Substitutions in a minibinder against a hexapeptide transferase family protein

The target is a hexapeptide transferase family protein from the Erythrobacter/Porphyrobacter group.

Target sequence: MLIAIRKRLYLAFAAIRRQYLRSVWGMDIGKGVLISGKAFLDYTHPKGIHIGDHTIITPGARIFAHDFVGAHHDDTRIGKCCFIGANVVVTAGVTIGDHCVIAAGSIVNGHVPDRSMVAGNPARIVKTGINTGHHGRMVAWAEGRIDEPAQTLHGTTAPKPLNGPQHTQTSD

Starting binder: DDDDDDDDDAEILALARSLAKMFKAAGFSEEEVRDIVYETLVEEGFDDFSDFYYLYALILAALAELQ

Predicted starting complex, target first:
Amino acid sequence: MLIAIRKRLYLAFAAIRRQYLRSVWGMDIGKGVLISGKAFLDYTHPKGIHIGDHTIITPGARIFAHDFVGAHHDDTRIGKCCFIGANVVVTAGVTIGDHCVIAAGSIVNGHVPDRSMVAGNPARIVKTGINTGHHGRMVAWAEGRIDEPAQTLHGTTAPKPLNGPQHTQTSD
Amino acid sequence: DDDDDDDDDAEILALARSLAKMFKAAGFSEEEVRDIVYETLVEEGFDDFSDFYYLYALILAALAELQ
């Protein structure tokens, strides 16, 4: 009983925060986004914050949208169905694609293609072709060999995707 | 493509109504409800305490409707 109550209280507080960030600060926060109360979003350029549907921002994560030194604003974009791990830093102007997993403690200072798992300081791609559901929850890979398209890997030709349940290819 | 839960106001109210039913079924006093709501805000790291008053008020209104 109490565990279920506390879970619903968390969901309610997260929804209130999402509404506040949209209404008061004008942040572009998608449907079903969960942002930890212990996460930081950059209020110096709030309209530069874009978070896609069903992404989760976990405790200690910091999302920036302005270049502190240059007083320069940049749009920072995080796609849908991502997991932003604990204590991750996303620097201003970064684009993280859809269905990404950013491992805890990573410093993301470059663009992350769709369906990527990244880790480290500075972050690097450790796996491609991943699939996620809501809040970046990993789902089984049907193909096991989905790679980045050749256009994102220095001209390397990626193998063609195998026929199968490719989460992002059945899109709209 | 739109989901049924894309309205934050509707989602918050539905959760408050669900919470009211759960608190009533568990037999918590108003003071216990207040304490549980406040403790959850603090434990989850939400640092805007106006959110406590907002959600608590919605839960109390829903509890009153269940009488």

All structures and binding outcomes here are computed, not measured.

1. The first mutant has serine in place of Asp6, leucine in place of Ser18, glutamine in place of Glu43 and alanine in place of Glu44. Predicted binding drops sharply from the starting design, which remains the parent. No reliable complex emerges. Losing Glu43's salt bridge to target Arg6 and Ser18's hydrogen bond to target Arg8 may contribute.

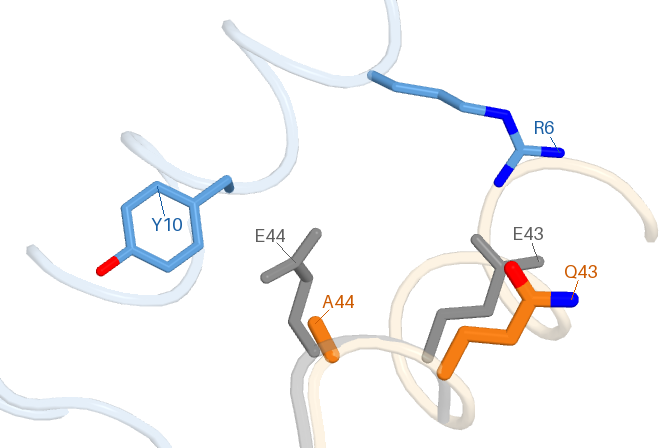
Gln43 and Ala44, overlaid on the parent's pose near target Arg6 and Tyr10, with old side chains gray, new ones orange and target residues blue. In every panel, a dashed line is a polar contact in that particular model; only those that persist from model to model count as bonds in the text.

2. With serine in place of Asp9, glutamate in place of Thr40 and tryptophan in place of Leu41, modelled binding matches the parent's, and the parent stays. Ser9 preserves the hydrogen bond to target Gln19, Glu40 exchanges a hydrogen bond to target Arg6 for a salt bridge, and Trp41 still meets target Phe13. Lost packing at binder Phe46 may offset any gain.

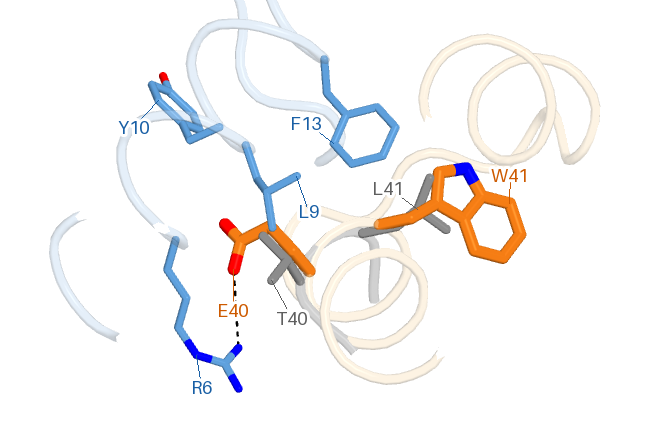
Glu40 and Trp41 near target Arg6, Leu9 and Phe13.

3. Next comes isoleucine in place of Glu11, with asparagine in place of Thr40, Glu43 and Tyr54. The prediction is much weaker binding, so the parent stays. The binder's placement is uncertain, but the two discarded glutamates had paired with target Arg18 and Arg6, and neutral replacements cannot form salt bridges.

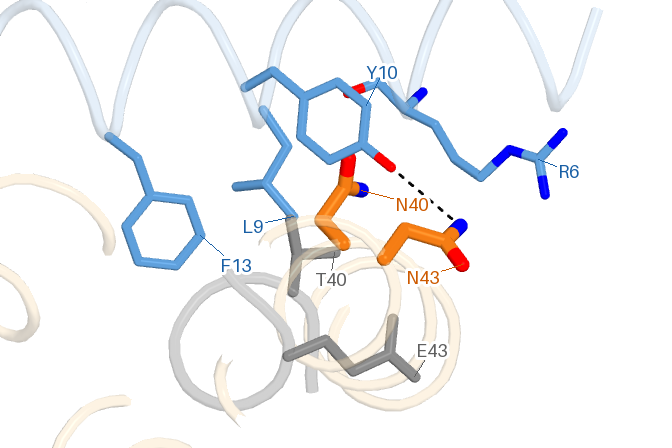
Asn40 and Asn43 near target Arg6 and Leu9.

4. The mutant with tyrosine in place of Asp8, aspartate in place of Glu39, valine in place of Leu41 and tryptophan in place of Leu55 is a far weaker predicted binder and is dropped. It has no dependable pose. Tyrosine cannot reproduce Asp8's salt bridges to target Arg18 and Arg22, and tryptophan may crowd target Ala12 and Phe13.

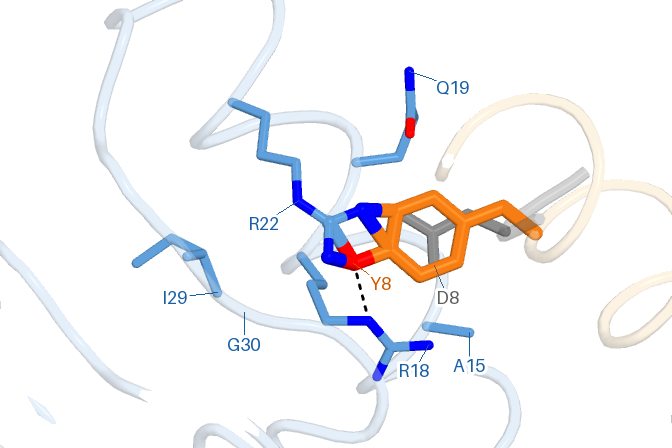
Tyr8 near target Arg18, Gln19 and Arg22.

5. With phenylalanine in place of Leu19, leucine in place of Phe23 and arginine in place of Thr40, computed binding falls steeply and the parent stands. No convincing complex forms. Leu19 and Phe23 had both covered target Ile5, so that fit may be disturbed, while Arg40 would bring positive charge beside target Arg6.

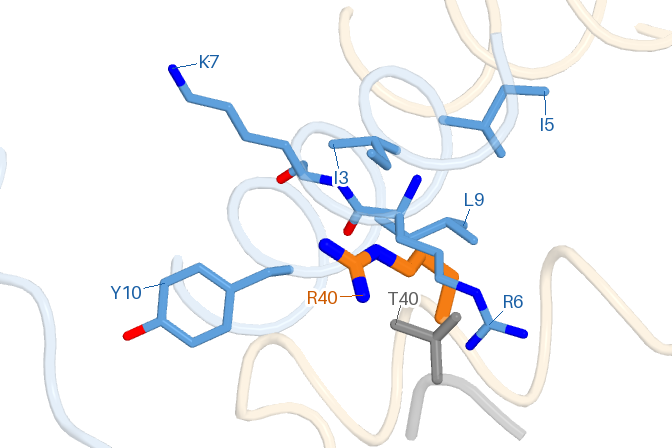
Arg40, overlaid on the parent's pose near target Arg6 and Leu9.

6. With glutamate in place of Asp8, glutamine in place of Asp9, tyrosine in place of Met22 and tryptophan in place of Glu44, the target is predicted to be engaged far less well. The parent is kept. No pose is trustworthy, though a rigid ring might fit poorly where flexible Met22 lay against target Met1, Ala4, Ile5 and Arg8.

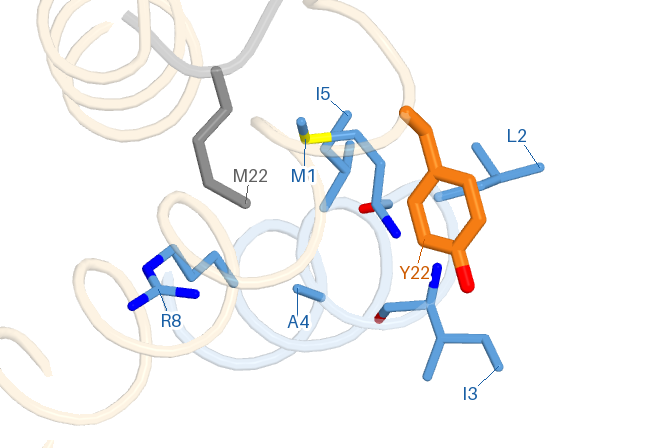
Tyr22, overlaid on the parent's pose near target Met1, Ala4, Ile5 and Arg8.

7. This mutant has tyrosine in place of Leu15, alanine in place of Gly45, and tryptophan in place of both Phe46 and Tyr54. Predicted binding is reduced, and the parent stays. In the binder's loop, Phe46 touched target Tyr10, Phe13, Ala14, Arg17 and Gly37, whereas Trp46 retains only Arg17. That loss plausibly outweighs new contacts from Tyr15 to target Ala15 and Ala45 to target Lys38.

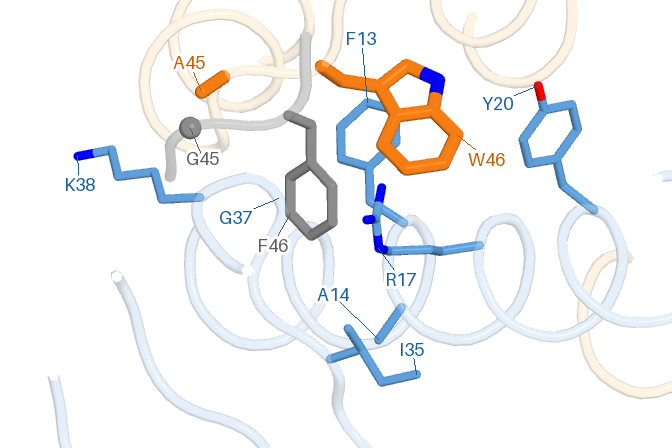
Ala45 and Trp46 near target Phe13, Arg17 and Lys38.

8. The mutant with glutamine in place of Asp3, arginine in place of Leu19 and tryptophan in place of Phe23 is a much weaker binder in the model and is discarded. Its pose is unresolved. Leu19 had rested against target Ile5, Arg8 and Leu9, a largely nonpolar, positively charged site that probably disfavors arginine.

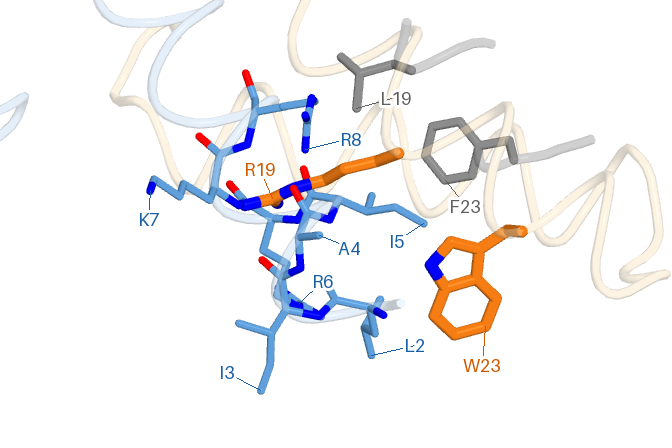
Arg19 and Trp23, overlaid on the parent's pose near target Ile5 and Arg8.

9. With tryptophan in place of Ile12, Ser18 and Glu44, and arginine in place of Tyr54, expected binding drops sharply and the parent stays. No credible complex is found. Ile12 and Tyr54 had both contacted target Ile16, and added bulk and charge may spoil this hydrophobic packing.

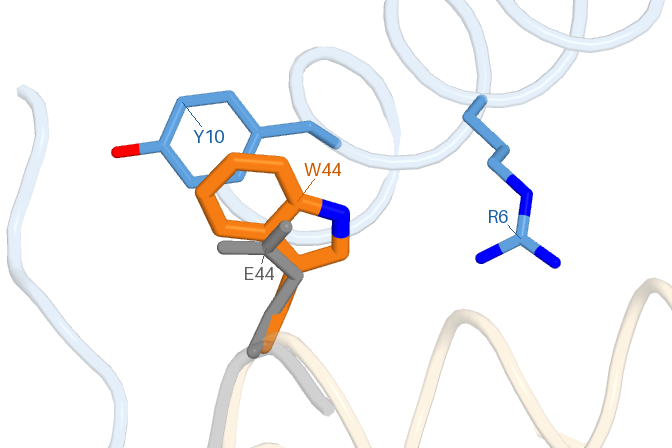
Trp44 near target Arg6 and Tyr10.

10. With serine in place of Leu15, and phenylalanine in place of Met22, Thr40 and Asp51, predicted engagement is far poorer than the parent's, which is retained. The pose is uncertain. Serine is probably too short to span target Arg8, Leu11 and Ala12 as Leu15 did, and Phe40 cannot keep threonine's hydrogen bond to target Arg6.

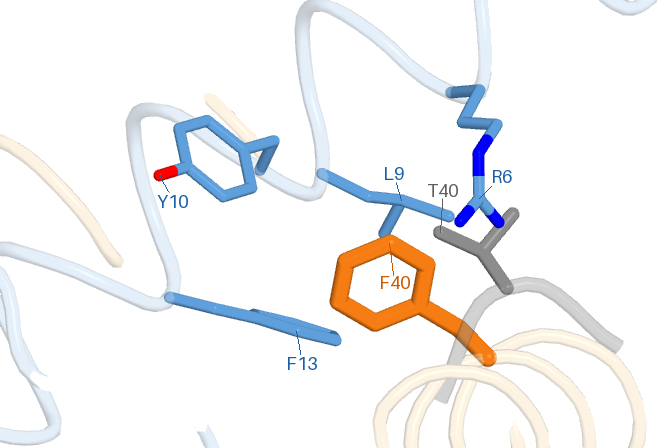
Phe40 near target Arg6, Leu9 and Phe13.

11. Next come tyrosine in place of Asp4, glutamate in place of Ser18, alanine in place of Asp51 and lysine in place of Ala64. Predicted binding is enhanced, and this mutant becomes the parent. Tyr4 gains packing against target Lys31, Glu18 turns a hydrogen bond to target Arg8 into a salt bridge, and Ala51 removes a charge beside nonpolar target Phe13. Any of these may help, despite binder Asp47 losing its salt bridge to target Arg17. Lys64 makes no lasting contact.

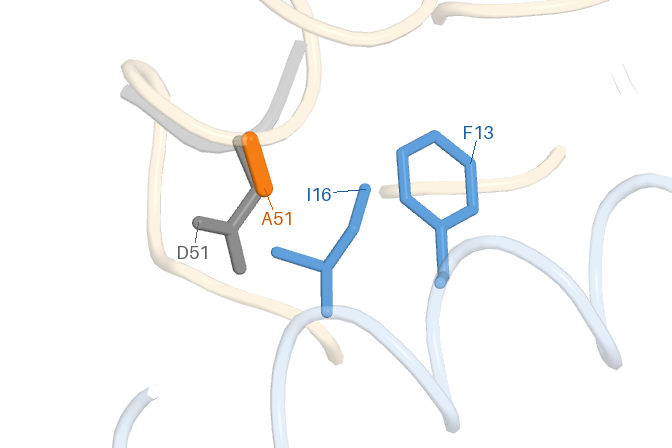
Ala51 near target Phe13 and Ile16.

12. The mutant with proline in place of Asp2, glutamate in place of Asp7 and phenylalanine in place of Leu41 is a stronger predicted binder and becomes the parent. Phe41, on the second helix, meets target Phe13 as leucine did, perhaps with a better fit between rings. Binder Asp5 also gains a salt bridge to target Arg22. Pro2 has no steady contact and Glu7 only grazes target Lys31, but no single substitution can be credited.

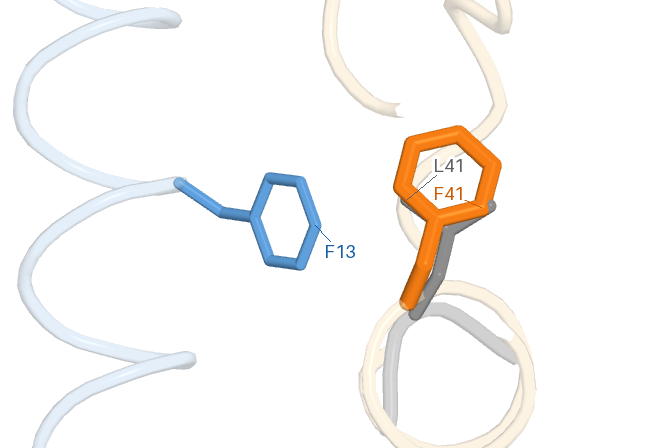
Phe41 beside target Phe13.

13. With phenylalanine in place of Leu15, lysine in place of Ala26 and glutamate in place of Thr40, modelled binding falls steeply and the parent stands. Phe15 loses leucine's contact with target Arg8, and binder Asp5 loses its bonds to target Gln19 and Arg22. Lys26 reaches target Met1. Glu40 pairs with target Arg6, as in mutant 2, where it was tolerated, so the other substitutions are likelier causes.

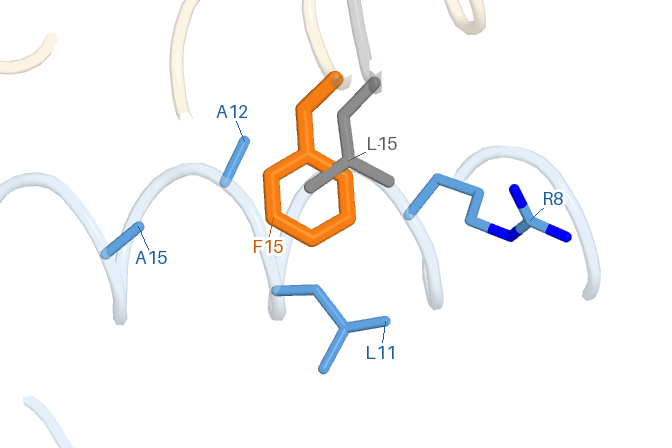
Phe15 near target Arg8, Leu11 and Ala12.

14. With aspartate in place of Tyr4, serine in place of Ala14 and glutamine in place of Met22, predicted engagement is about equal to the parent's, which is kept. Asp4 still touches target Lys31, and Ser14 stays clear of the target. Gln22 gives up target Met1 and Ala4 but hydrogen bonds to target Arg8, possibly compensating as binder Glu18 loses its salt bridge there.

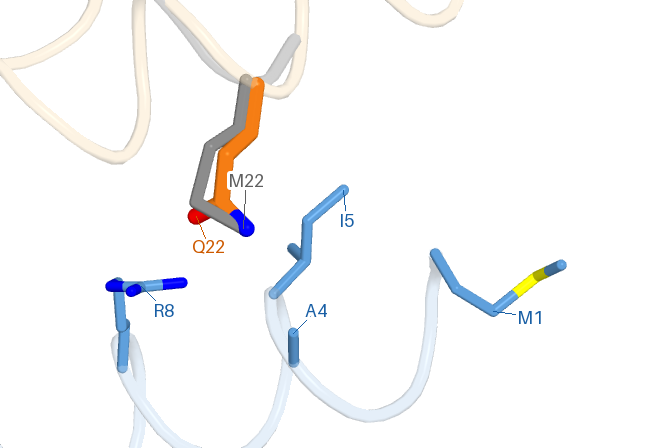
Gln22 near target Met1, Ala4, Ile5 and Arg8.

15. This mutant has glutamine in place of Leu15, tyrosine in place of Phe23, leucine in place of Ile36 and tryptophan in place of Phe52. Predicted binding is essentially unchanged, and the parent stays. Gln15 loses target Leu11 but hydrogen bonds to target Arg8, while Tyr23 still covers target Ile5. Leu36 loosens from target Leu2 as Trp52 settles against target Phe13, so gains and losses may cancel.

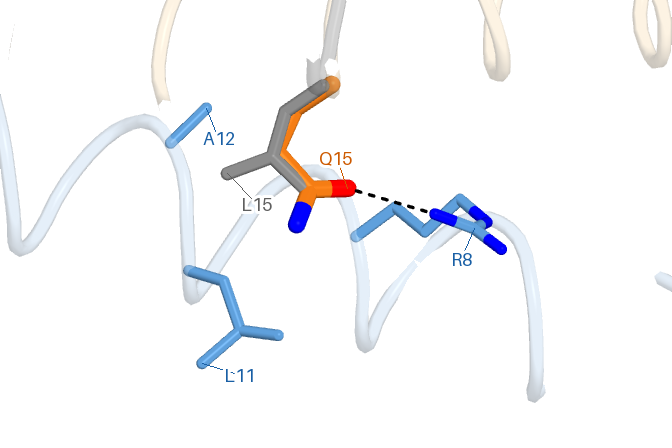
Gln15 near target Arg8, Leu11 and Ala12.

16. The mutant with asparagine in place of Asp9, glutamine in place of Ile12 and tryptophan in place of Phe23 is a weaker predicted binder and is dropped. All three keep their contacts, Gln12 adds a hydrogen bond to target Gln19, and Trp23 reaches target Leu9. Binder Asp5 loses its backbone bond to Gln19, but the contacts do not clearly explain the decline.

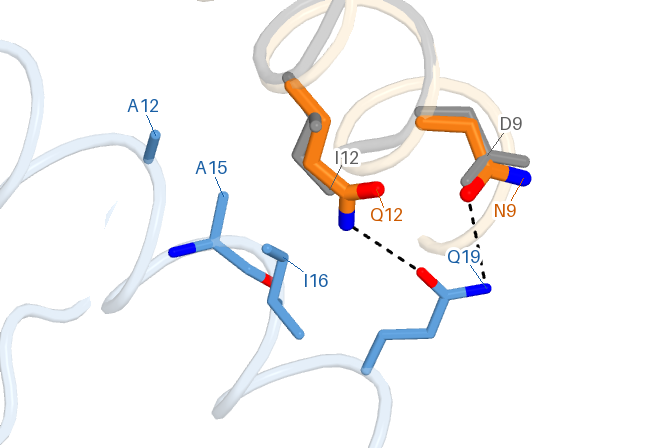
Asn9 and Gln12 near target Ala15, Ile16 and Gln19.

17. With aspartate in place of both Glu7 and Glu18, and isoleucine in place of Glu44, computed binding drops and the parent stays. The shorter Asp18 hardly reaches target Arg8, Ile44 lacks the backbone hydrogen bond to target Gly37, and binder Tyr4 loses packing. These losses apparently outweigh Asp7's salt bridge to target Lys31 and Ile44's added contact with target Phe13.

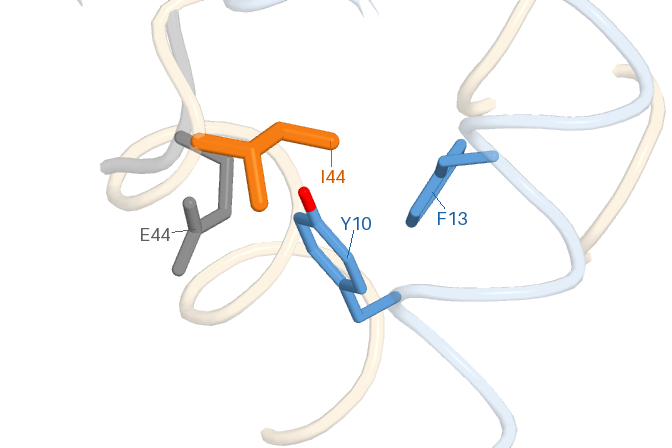
Ile44 near target Tyr10 and Phe13.

The best design is mutant 12, which carries the substitutions of mutant 11 and is predicted to bind far better than the starting design.

Final binder: DPDYDDEDDAEILALARELAKMFKAAGFSEEEVRDIVYETFVEEGFDDFSAFYYLYALILAALKELQ

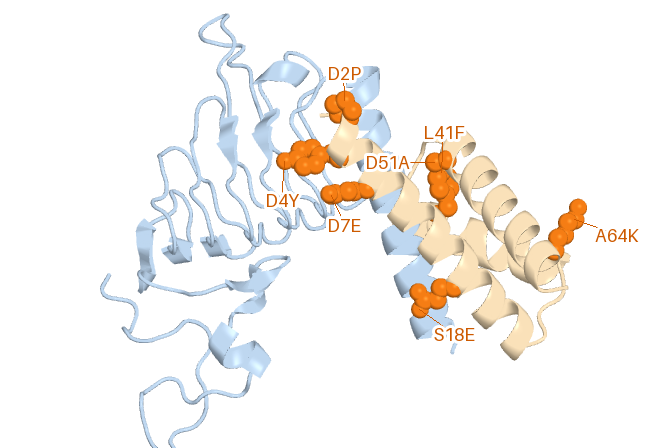
The final complex, with the target pale blue, the binder pale orange and side chains that differ from the start as orange spheres.

The predictions favor a binder that covers the nonpolar face of the target's first helix, especially Ile5, Leu9, Ala12, Phe13 and Ile16. Binder Ile12, Leu15, Leu19, Met22, Phe23, Val37, Phe41, Phe46, Tyr54 and Leu55 supply the packing, although glutamine is tolerated at 15 or 22, where it bonds to target Arg8. Around this core, the predictions favor acidic side chains facing the target's arginines: binder Asp5, Asp8 and Glu11 for Arg18 and Arg22, Glu18 for Arg8, and Glu43 for Arg6.

They disfavor mutants that neutralize binder position 8 or 43, put aromatic rings at 15 or 22, replace Leu19 or Phe46, or introduce arginine along this already positive face. Because substitutions always came in groups, each of these preferences is an inference.